# Designing a minibinder for an ArsC family protein

The target is an ArsC family protein from Ferrovum myxofaciens.

Target sequence: MATIEFFEKNGCLNNARQKQLLEASGHTLITRNILTYPWTPKMLEDFFQSKSIIECFNPASPRIKSGEVVPSKVSVTEAIELMLSDPLLIRRPLMNIDGHLEVGFDQKKLHAWIGLESSLSDPESCQK

Starting binder sequence: NLPPQFEREFERLTHLSREQRREFLRRFPPLRRWMEEAYGEFDDESDIEDFFEYMVEKYKRENQ

The predicted pose of the binder on its target:
Amino acid sequence: MATIEFFEKNGCLNNARQKQLLEASGHTLITRNILTYPWTPKMLEDFFQSKSIIECFNPASPRIKSGEVVPSKVSVTEAIELMLSDPLLIRRPLMNIDGHLEVGFDQKKLHAWIGLESSLSDPESCQK
Amino acid sequence: NLPPQFEREFERLTHLSREQRREFLRRFPPLRRWMEEAYGEFDDESDIEDFFEYMVEKYKRENQ
């Protein structure tokens, strides 16, 4: 059982499903709106320490899908500034799990670490 | 590049609210289909809505 600060986009079905799984697994969530949260460079740098900056971009964001922003061609400093001005560029969710910062929703890692209900990962019928 | 058949719609869309534009996207499948063909599939409805807003704002900046 963990306390999780969960940074999400309102209306994102994936984020809603992820929240439901975490709550059903017995964890306590404090939800934040990623688009309006008062981010600082330090906060984002702390989240991104364990990953390459490319992995921290949201490929579904408008400026990446349009080709306006190319993650492989920006420095870490430029990436942080872009994300501060346009939080849609940030890979979601961001999570603070009992003081440990995570980027994205790795269901296998979270299950092994804090425990998750397995109902959302049931095998498809065509697999067996 | 926005196809010519959608330019009239986009001119009108710049004068609508975000909610009215979302309703238009729901009711006009040819535009949604074109967006997916041009830019790839969208995993979540909120993502295609965000991209649509980006397209309308870009059109507005370039034509106003």
């Amino acid at each position: 059982m963990a306390t999780i600060e969960f940074f999400e986009k309102n209306g994102c079905l994936n984020n809603a499903r992820q929240k439901q799984l975490l709550e059903a697994s017995g964890h306590t969530l404090i939800t934040r709106n990623i688009l309006t949260y008062p981010w600082t460079p330090k906060m984002l740098e702390d989240f991104f320490q364990s990953k390459s900056i490319i992995e921290c971009f949201n490929p579904a964001s408008p400026r990446i899908k349009s080709g306006e922003v190319v993650p492989s061609k920006v420095s870490v400093t430029e990436a942080i500034e872009l994300m501060l001005s346009d939080p849609l560029l940030i890979r979601r969710p961001l999570m603070n799990i009992d003081g440990h910062l995570e980027v994205g929703f790795d269901q296998k890692k979270l299950h092994a670490w804090i425990g998750l209900e397995s109902s959302l990962s049931d095998p498809e019928s065509c697999q067996k | 590049n926005l196809p010519p058949q959608f330019e009239r719609e986009f001119e009108r869309l710049t004068h609508l609210s975000r909610e009215q534009r979302r309703e238009f996207l729901r009711r006009f499948p040819p535009l949604r289909r074109w967006m997916e063909e041009a830019y790839g599939e969208f995993d979540d409805e909120s993502d295609i809505e965000d991209f649509f807003e980006y397209m309308v704002e870009k059109y507005k900046r370039e034509n106003q």

However plausible they look, all structures and binding effects here are computed, not measured.

## The binder's loop and helix 4

Problem: In the binder's loop, Glu41 makes a backbone hydrogen bond to target Lys65, while Asp44 rests against target Cys12 and Leu13 and hydrogen-bonds to the backbone of Leu13 and Asn14. What do the swaps Glu41→Trp and Asp44→Val do?

Solution: The variant ranks far worse and is dropped. Trp41 only grazes Lys65, and Val44 only grazes Leu13 and Asn14. Valine's side chain cannot accept hydrogen bonds, which may explain part of the loss.

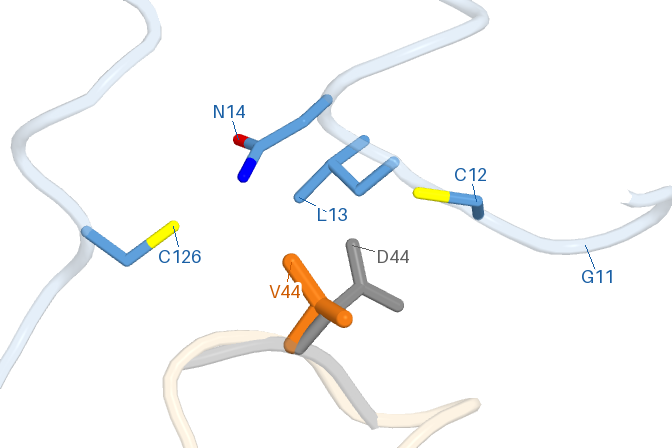
Asp44→Val near target Cys12, Leu13 and Asn14, with the old side chain gray, the new one orange and target residues blue. Dashes in these pictures mark polar contacts in a single prediction; some don't hold up in repeat predictions, and the text doesn't count them.

Problem: On binder helix 4, Asp50 forms a salt bridge with target Lys9 and touches Pro62 and Leu88, while Phe52 has no steady target contact. How do Asp50→Pro and Phe52→Leu fare?

Solution: They are predicted to be very harmful, so the parent sequence, the best so far, stays. No reliable pose emerges. Proline removes the charge and may distort the helix, though Leu52 could also contribute.

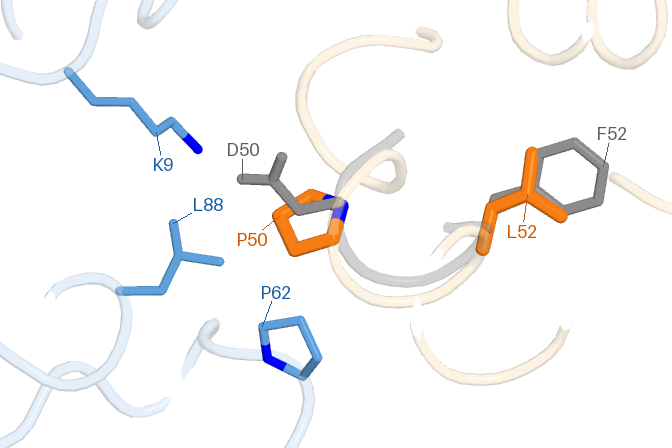
Asp50→Pro and Phe52→Leu laid onto the earlier pose, with target Lys9, Pro62 and Leu88.

Problem: Binder Phe51, on helix 4, lies against target Pro62, Lys65 and Ser66. What if Phe51→Ala accompanies Glu41→Trp, at the loop's link to Lys65?

Solution: The pair is far inferior by the score and is discarded. The binder's placement becomes uncertain. Alanine probably leaves a gap over Pro62, but Trp41 may share the blame.

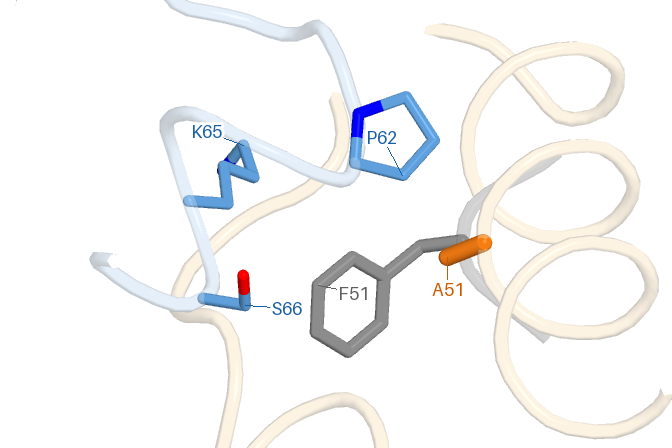
Phe51→Ala beside target Pro62, Lys65 and Ser66.

Problem: Binder Pro29, in helix 3, has no steady target contact. What follows from Pro29→Glu with Phe51→Met, again facing target Pro62, Lys65 and Ser66?

Solution: The modelled interface improves, and both swaps enter the parent sequence. Met51 touches only Pro62, and Glu29 makes no steady contact. Flexible, nonpolar methionine may fit the proline ring well, or Glu29 may suit its helix; the trial cannot separate them.

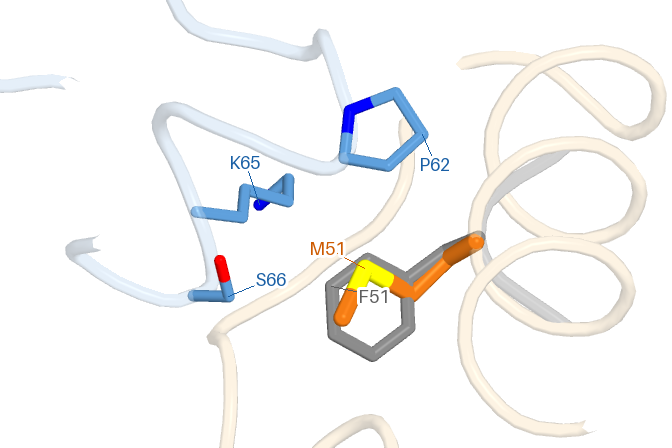
Phe51→Met beside target Pro62, Lys65 and Ser66.

## Binder Asp47 and the wider scaffold

Problem: Binder Asp47, on helix 4, forms salt bridges with target Lys9 and Arg92 and touches Ala60. Loop residue Asp43 brushes target Cys126. What comes of Asp43→Lys and Asp47→Leu?

Solution: They are expected to reduce affinity sharply, and neither is kept. The prediction settles on no dependable arrangement. Removing two acids and adding a base probably suits this positively charged patch poorly.

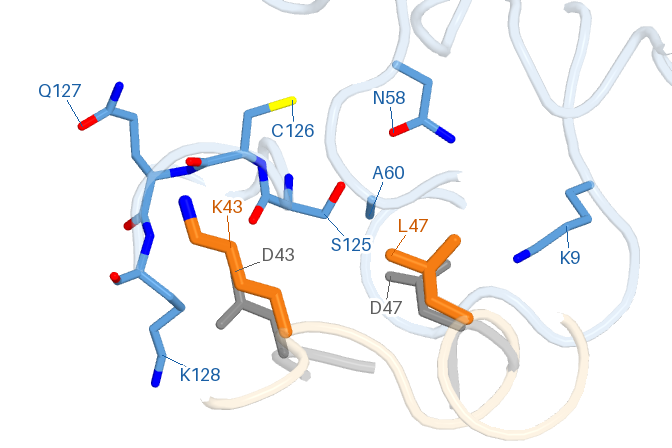
Asp47→Leu and Asp43→Lys laid onto the earlier pose, near target Lys9, Ala60 and Cys126.

Problem: Neither Glu7 in binder helix 1 nor Arg27 in helix 2 steadily touches the target. What happens with Glu7→Gln and Arg27→Asn?

Solution: This variant ranks better and becomes the parent sequence. Neither new residue makes a steady target contact, so the contacts do not explain the gain.

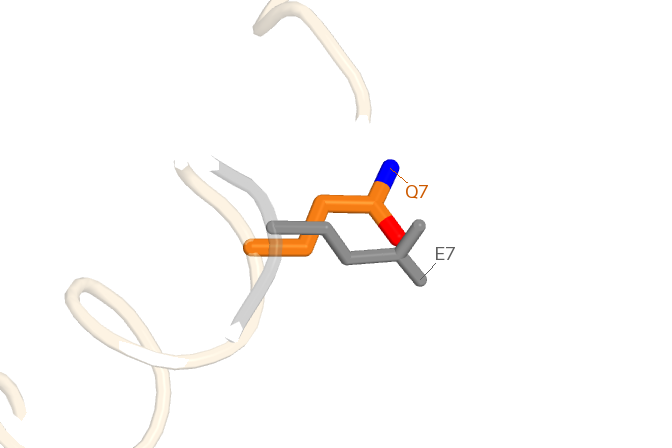
Glu7→Gln, with no target residue close enough to draw.

Problem: Binder Asp44 bonds to the backbone of target Leu13 and Asn14, and Asp47 pairs with Lys9 and Arg92. How do the small polar swaps Asp44→Ser and Asp47→Thr compare?

Solution: The modelled interface deteriorates badly, and the parent sequence stands. No trustworthy pose is found. Hydroxyl groups can hydrogen-bond but cannot form salt bridges, so polarity alone seems insufficient.

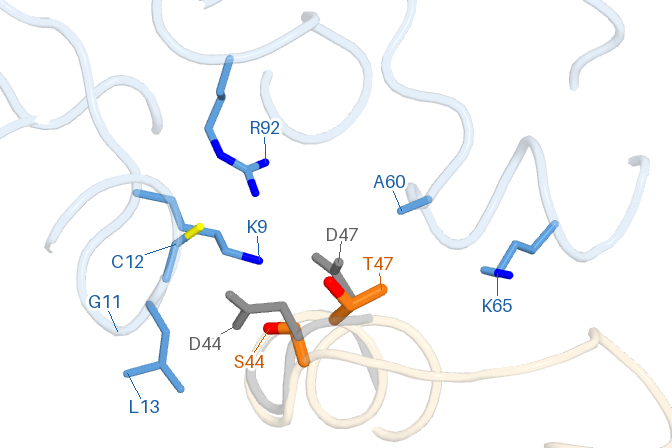
Asp44→Ser and Asp47→Thr laid onto the earlier pose, near target Lys9, Leu13 and Arg92.

Problem: At the same binder acids, facing target Leu13, Asn14, Lys9 and Arg92, what do the larger swaps Asp44→Met and Asp47→Trp bring?

Solution: They too rank far worse and are rejected. The docking is left unresolved. Since both small and large neutral pairs lose, missing charge is a likelier cause than size.

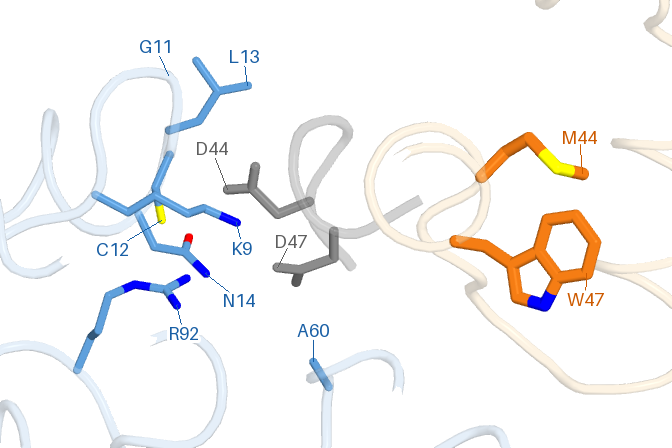
Asp44→Met and Asp47→Trp laid onto the earlier pose, near target Lys9, Asn14 and Arg92.

## Binder loop positions 42 to 44 and their neighbours

Problem: Phe42 in the binder's loop leans on target Lys65, and binder Met51 on Pro62. What is the effect of Phe42→Leu with Met51→Lys?

Solution: A large drop in affinity is predicted, so both are set aside. The binder has no well-defined position. Lys51 would put positive charge near target Lys65, and Leu42 may cover that lysine less well than a ring does.

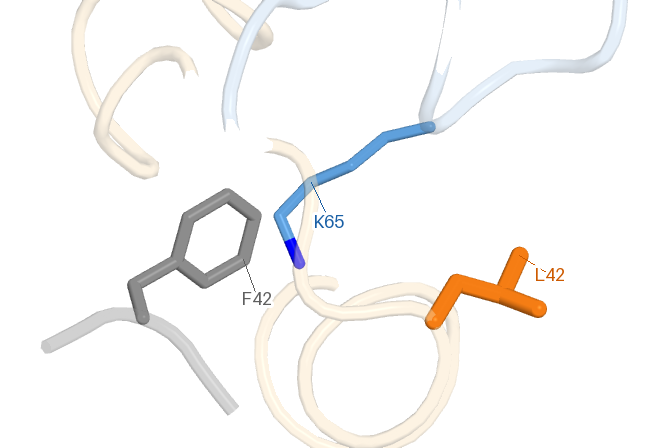
Phe42→Leu laid onto the earlier pose, beside target Lys65.

Problem: In the current parent sequence, Asp43 has no steady target contact, while Asp44 meets target Cys12, Leu13 and Asn14. What does lengthening both, Asp43→Glu and Asp44→Glu, do?

Solution: The pair is superior by the score and is carried forward. Glu44 keeps the old contacts and adds a hydrogen bond to Asn14, while Glu43 skims target Asn14, Ser125, Cys126 and Gln127. Binder Asp47 loses its salt bridge to Arg92. Extra reach with unchanged charge plausibly outweighs that loss, though neither swap is tested alone.

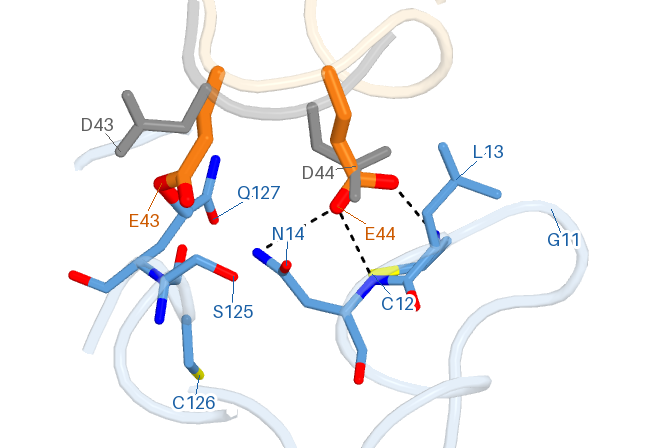
Asp43→Glu and Asp44→Glu near target Cys12, Leu13, Asn14 and Cys126.

Problem: Binder Glu44 now bonds to target Leu13 and Asn14, and Ser46 on helix 4 hydrogen-bonds to target Lys9. How do Glu44→Arg and Ser46→Thr fare?

Solution: They are predicted to be strongly harmful and are not retained. Arg44 touches Asn14 but loses the hydrogen bonds and sits near target Arg92. Thr46 keeps the Lys9 bond and adds contact with Cys12. Binder Asp47 gains contact with Ala60 but loses its Lys9 salt bridge. Lost bonds and repulsion between the arginines are the likely causes.

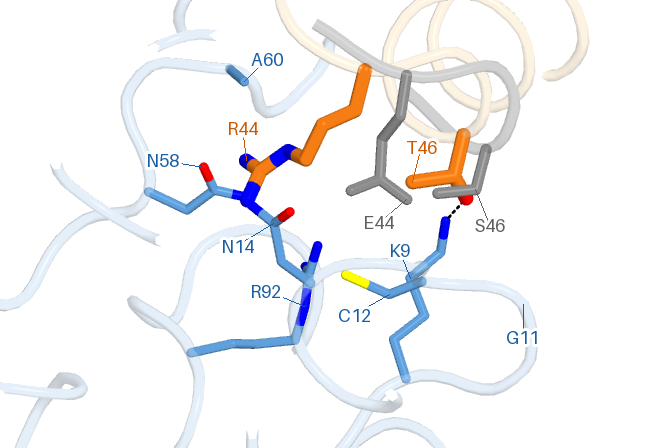
Glu44→Arg and Ser46→Thr near target Lys9, Cys12, Asn14 and Arg92.

## Binder positions 50 and 51 and the loop

Problem: Binder Asp50 pairs with target Lys9 beside Pro62 and Leu88, and Phe42 rests against Lys65. What results from Phe42→Leu with Asp50→Glu?

Solution: The design ranks far below the parent sequence, which stays. No convincing pose appears. Glutamate keeps the charge but may be too long here; alternatively, Leu42, also present in an earlier loss, may be responsible.

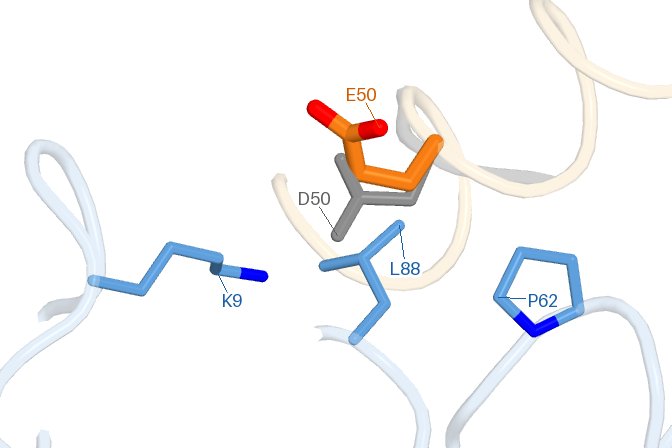
Asp50→Glu laid onto the earlier pose, with target Lys9, Pro62 and Leu88.

Problem: Binder Glu43 lightly touches target Asn14 and Ser125 to Gln127, while Asp50 bridges to Lys9. What about the smaller residues of Glu43→Ala and Asp50→Ser?

Solution: Expected affinity falls steeply, and the swaps are dropped. The complex cannot be modelled with confidence. Losing the salt bridge probably matters more than losing Glu43's faint contacts.

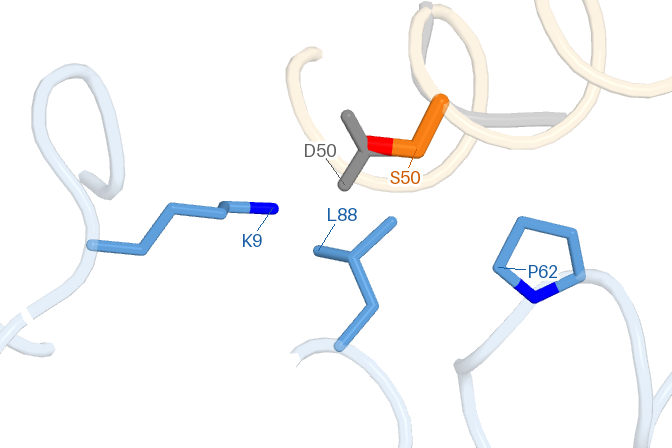
Asp50→Ser laid onto the earlier pose, with target Lys9, Pro62 and Leu88.

Problem: Binder Asp50 also touches nonpolar target Pro62 and Leu88, and Glu43 brushes Cys126. How does Glu43→Tyr with Asp50→Ile perform?

Solution: It is much inferior by the score, leaving the parent sequence unchanged. Again the binding geometry is uncertain. Isoleucine might suit the nonpolar neighbours but offers Lys9 no partner, and tyrosine may crowd the loop.

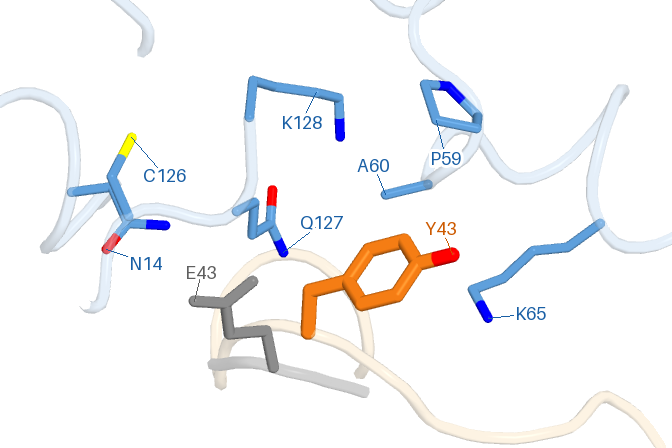
Glu43→Tyr laid onto the earlier pose, near target Asn14, Cys126 and Gln127.

Problem: Binder Glu44 engages target Cys12, Leu13 and Asn14, and Met51 covers Pro62. What follows from Glu44→Asp and Met51→Arg?

Solution: The variant ranks much worse and is discarded. It yields no credible pose. Earlier parent sequences accommodate Asp44, so suspicion falls on Arg51, which, like Lys51, brings positive charge toward target Lys65.

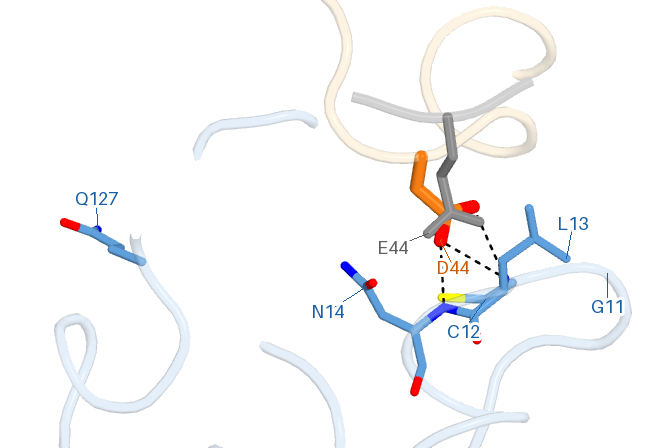
Glu44→Asp near target Cys12, Leu13 and Asn14.

Problem: Binder Glu43 skims target Ser125 to Gln127, and Glu44 bonds to Leu13 and Asn14. What do Glu43→Asn and Glu44→Ala do?

Solution: The modelled interface deteriorates severely, so neither is adopted. Both positions end up without steady target contact. Alanine cannot replace glutamate's hydrogen bonds, probably the larger loss.

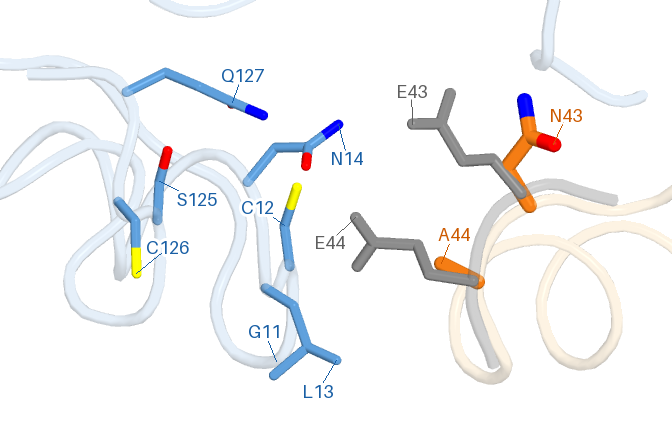
Glu43→Asn and Glu44→Ala near target Leu13, Asn14 and Cys126.

## The whole interface

The best design carries Glu7→Gln, Arg27→Asn, Pro29→Glu, Asp43→Glu, Asp44→Glu and Phe51→Met. It ranks far better than the start, and its interface is predicted with confidence.

Final binder sequence: NLPPQFQREFERLTHLSREQRREFLRNFEPLRRWMEEAYGEFEEESDIEDMFEYMVEKYKRENQ

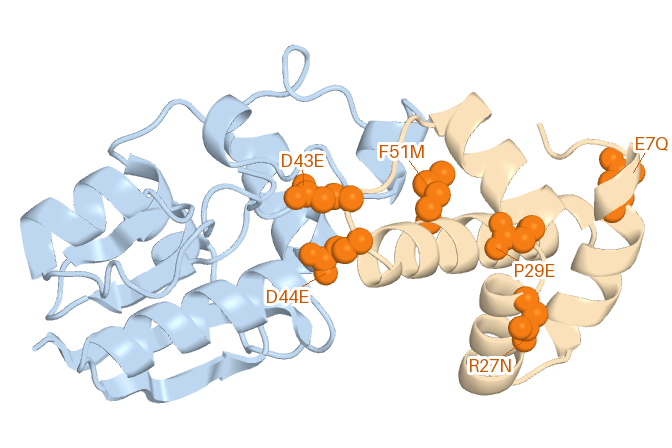
The final complex, with the target pale blue, the binder pale orange and side chains that differ from the start as orange spheres.

The predictions favor an acidic binder face, although every swap comes paired, so individual preferences remain inferences. Binder position 44 suits an acid that bonds to the backbone of target Leu13 and Asn14, with glutamate at both 43 and 44 ranking best. Binder Asp47 and Asp50 form salt bridges with target Lys9, supported by a hydrogen bond from Ser46.

Beside these charges, the predictions favor a sizeable nonpolar residue such as methionine at binder position 51, against target Pro62, and phenylalanine at 42, against Lys65. Binder Tyr39 and Glu41 make backbone hydrogen bonds to Lys65. Binder Tyr54, never varied, lies against target Pro62, Arg63 and Ser66 and hydrogen-bonds to Ser66 and Glu68.

The changes to avoid, by these predictions, are neutralizing binder positions 44, 47 or 50, placing positive charge at 44 or 51, shrinking 51 to alanine, and putting proline at 50.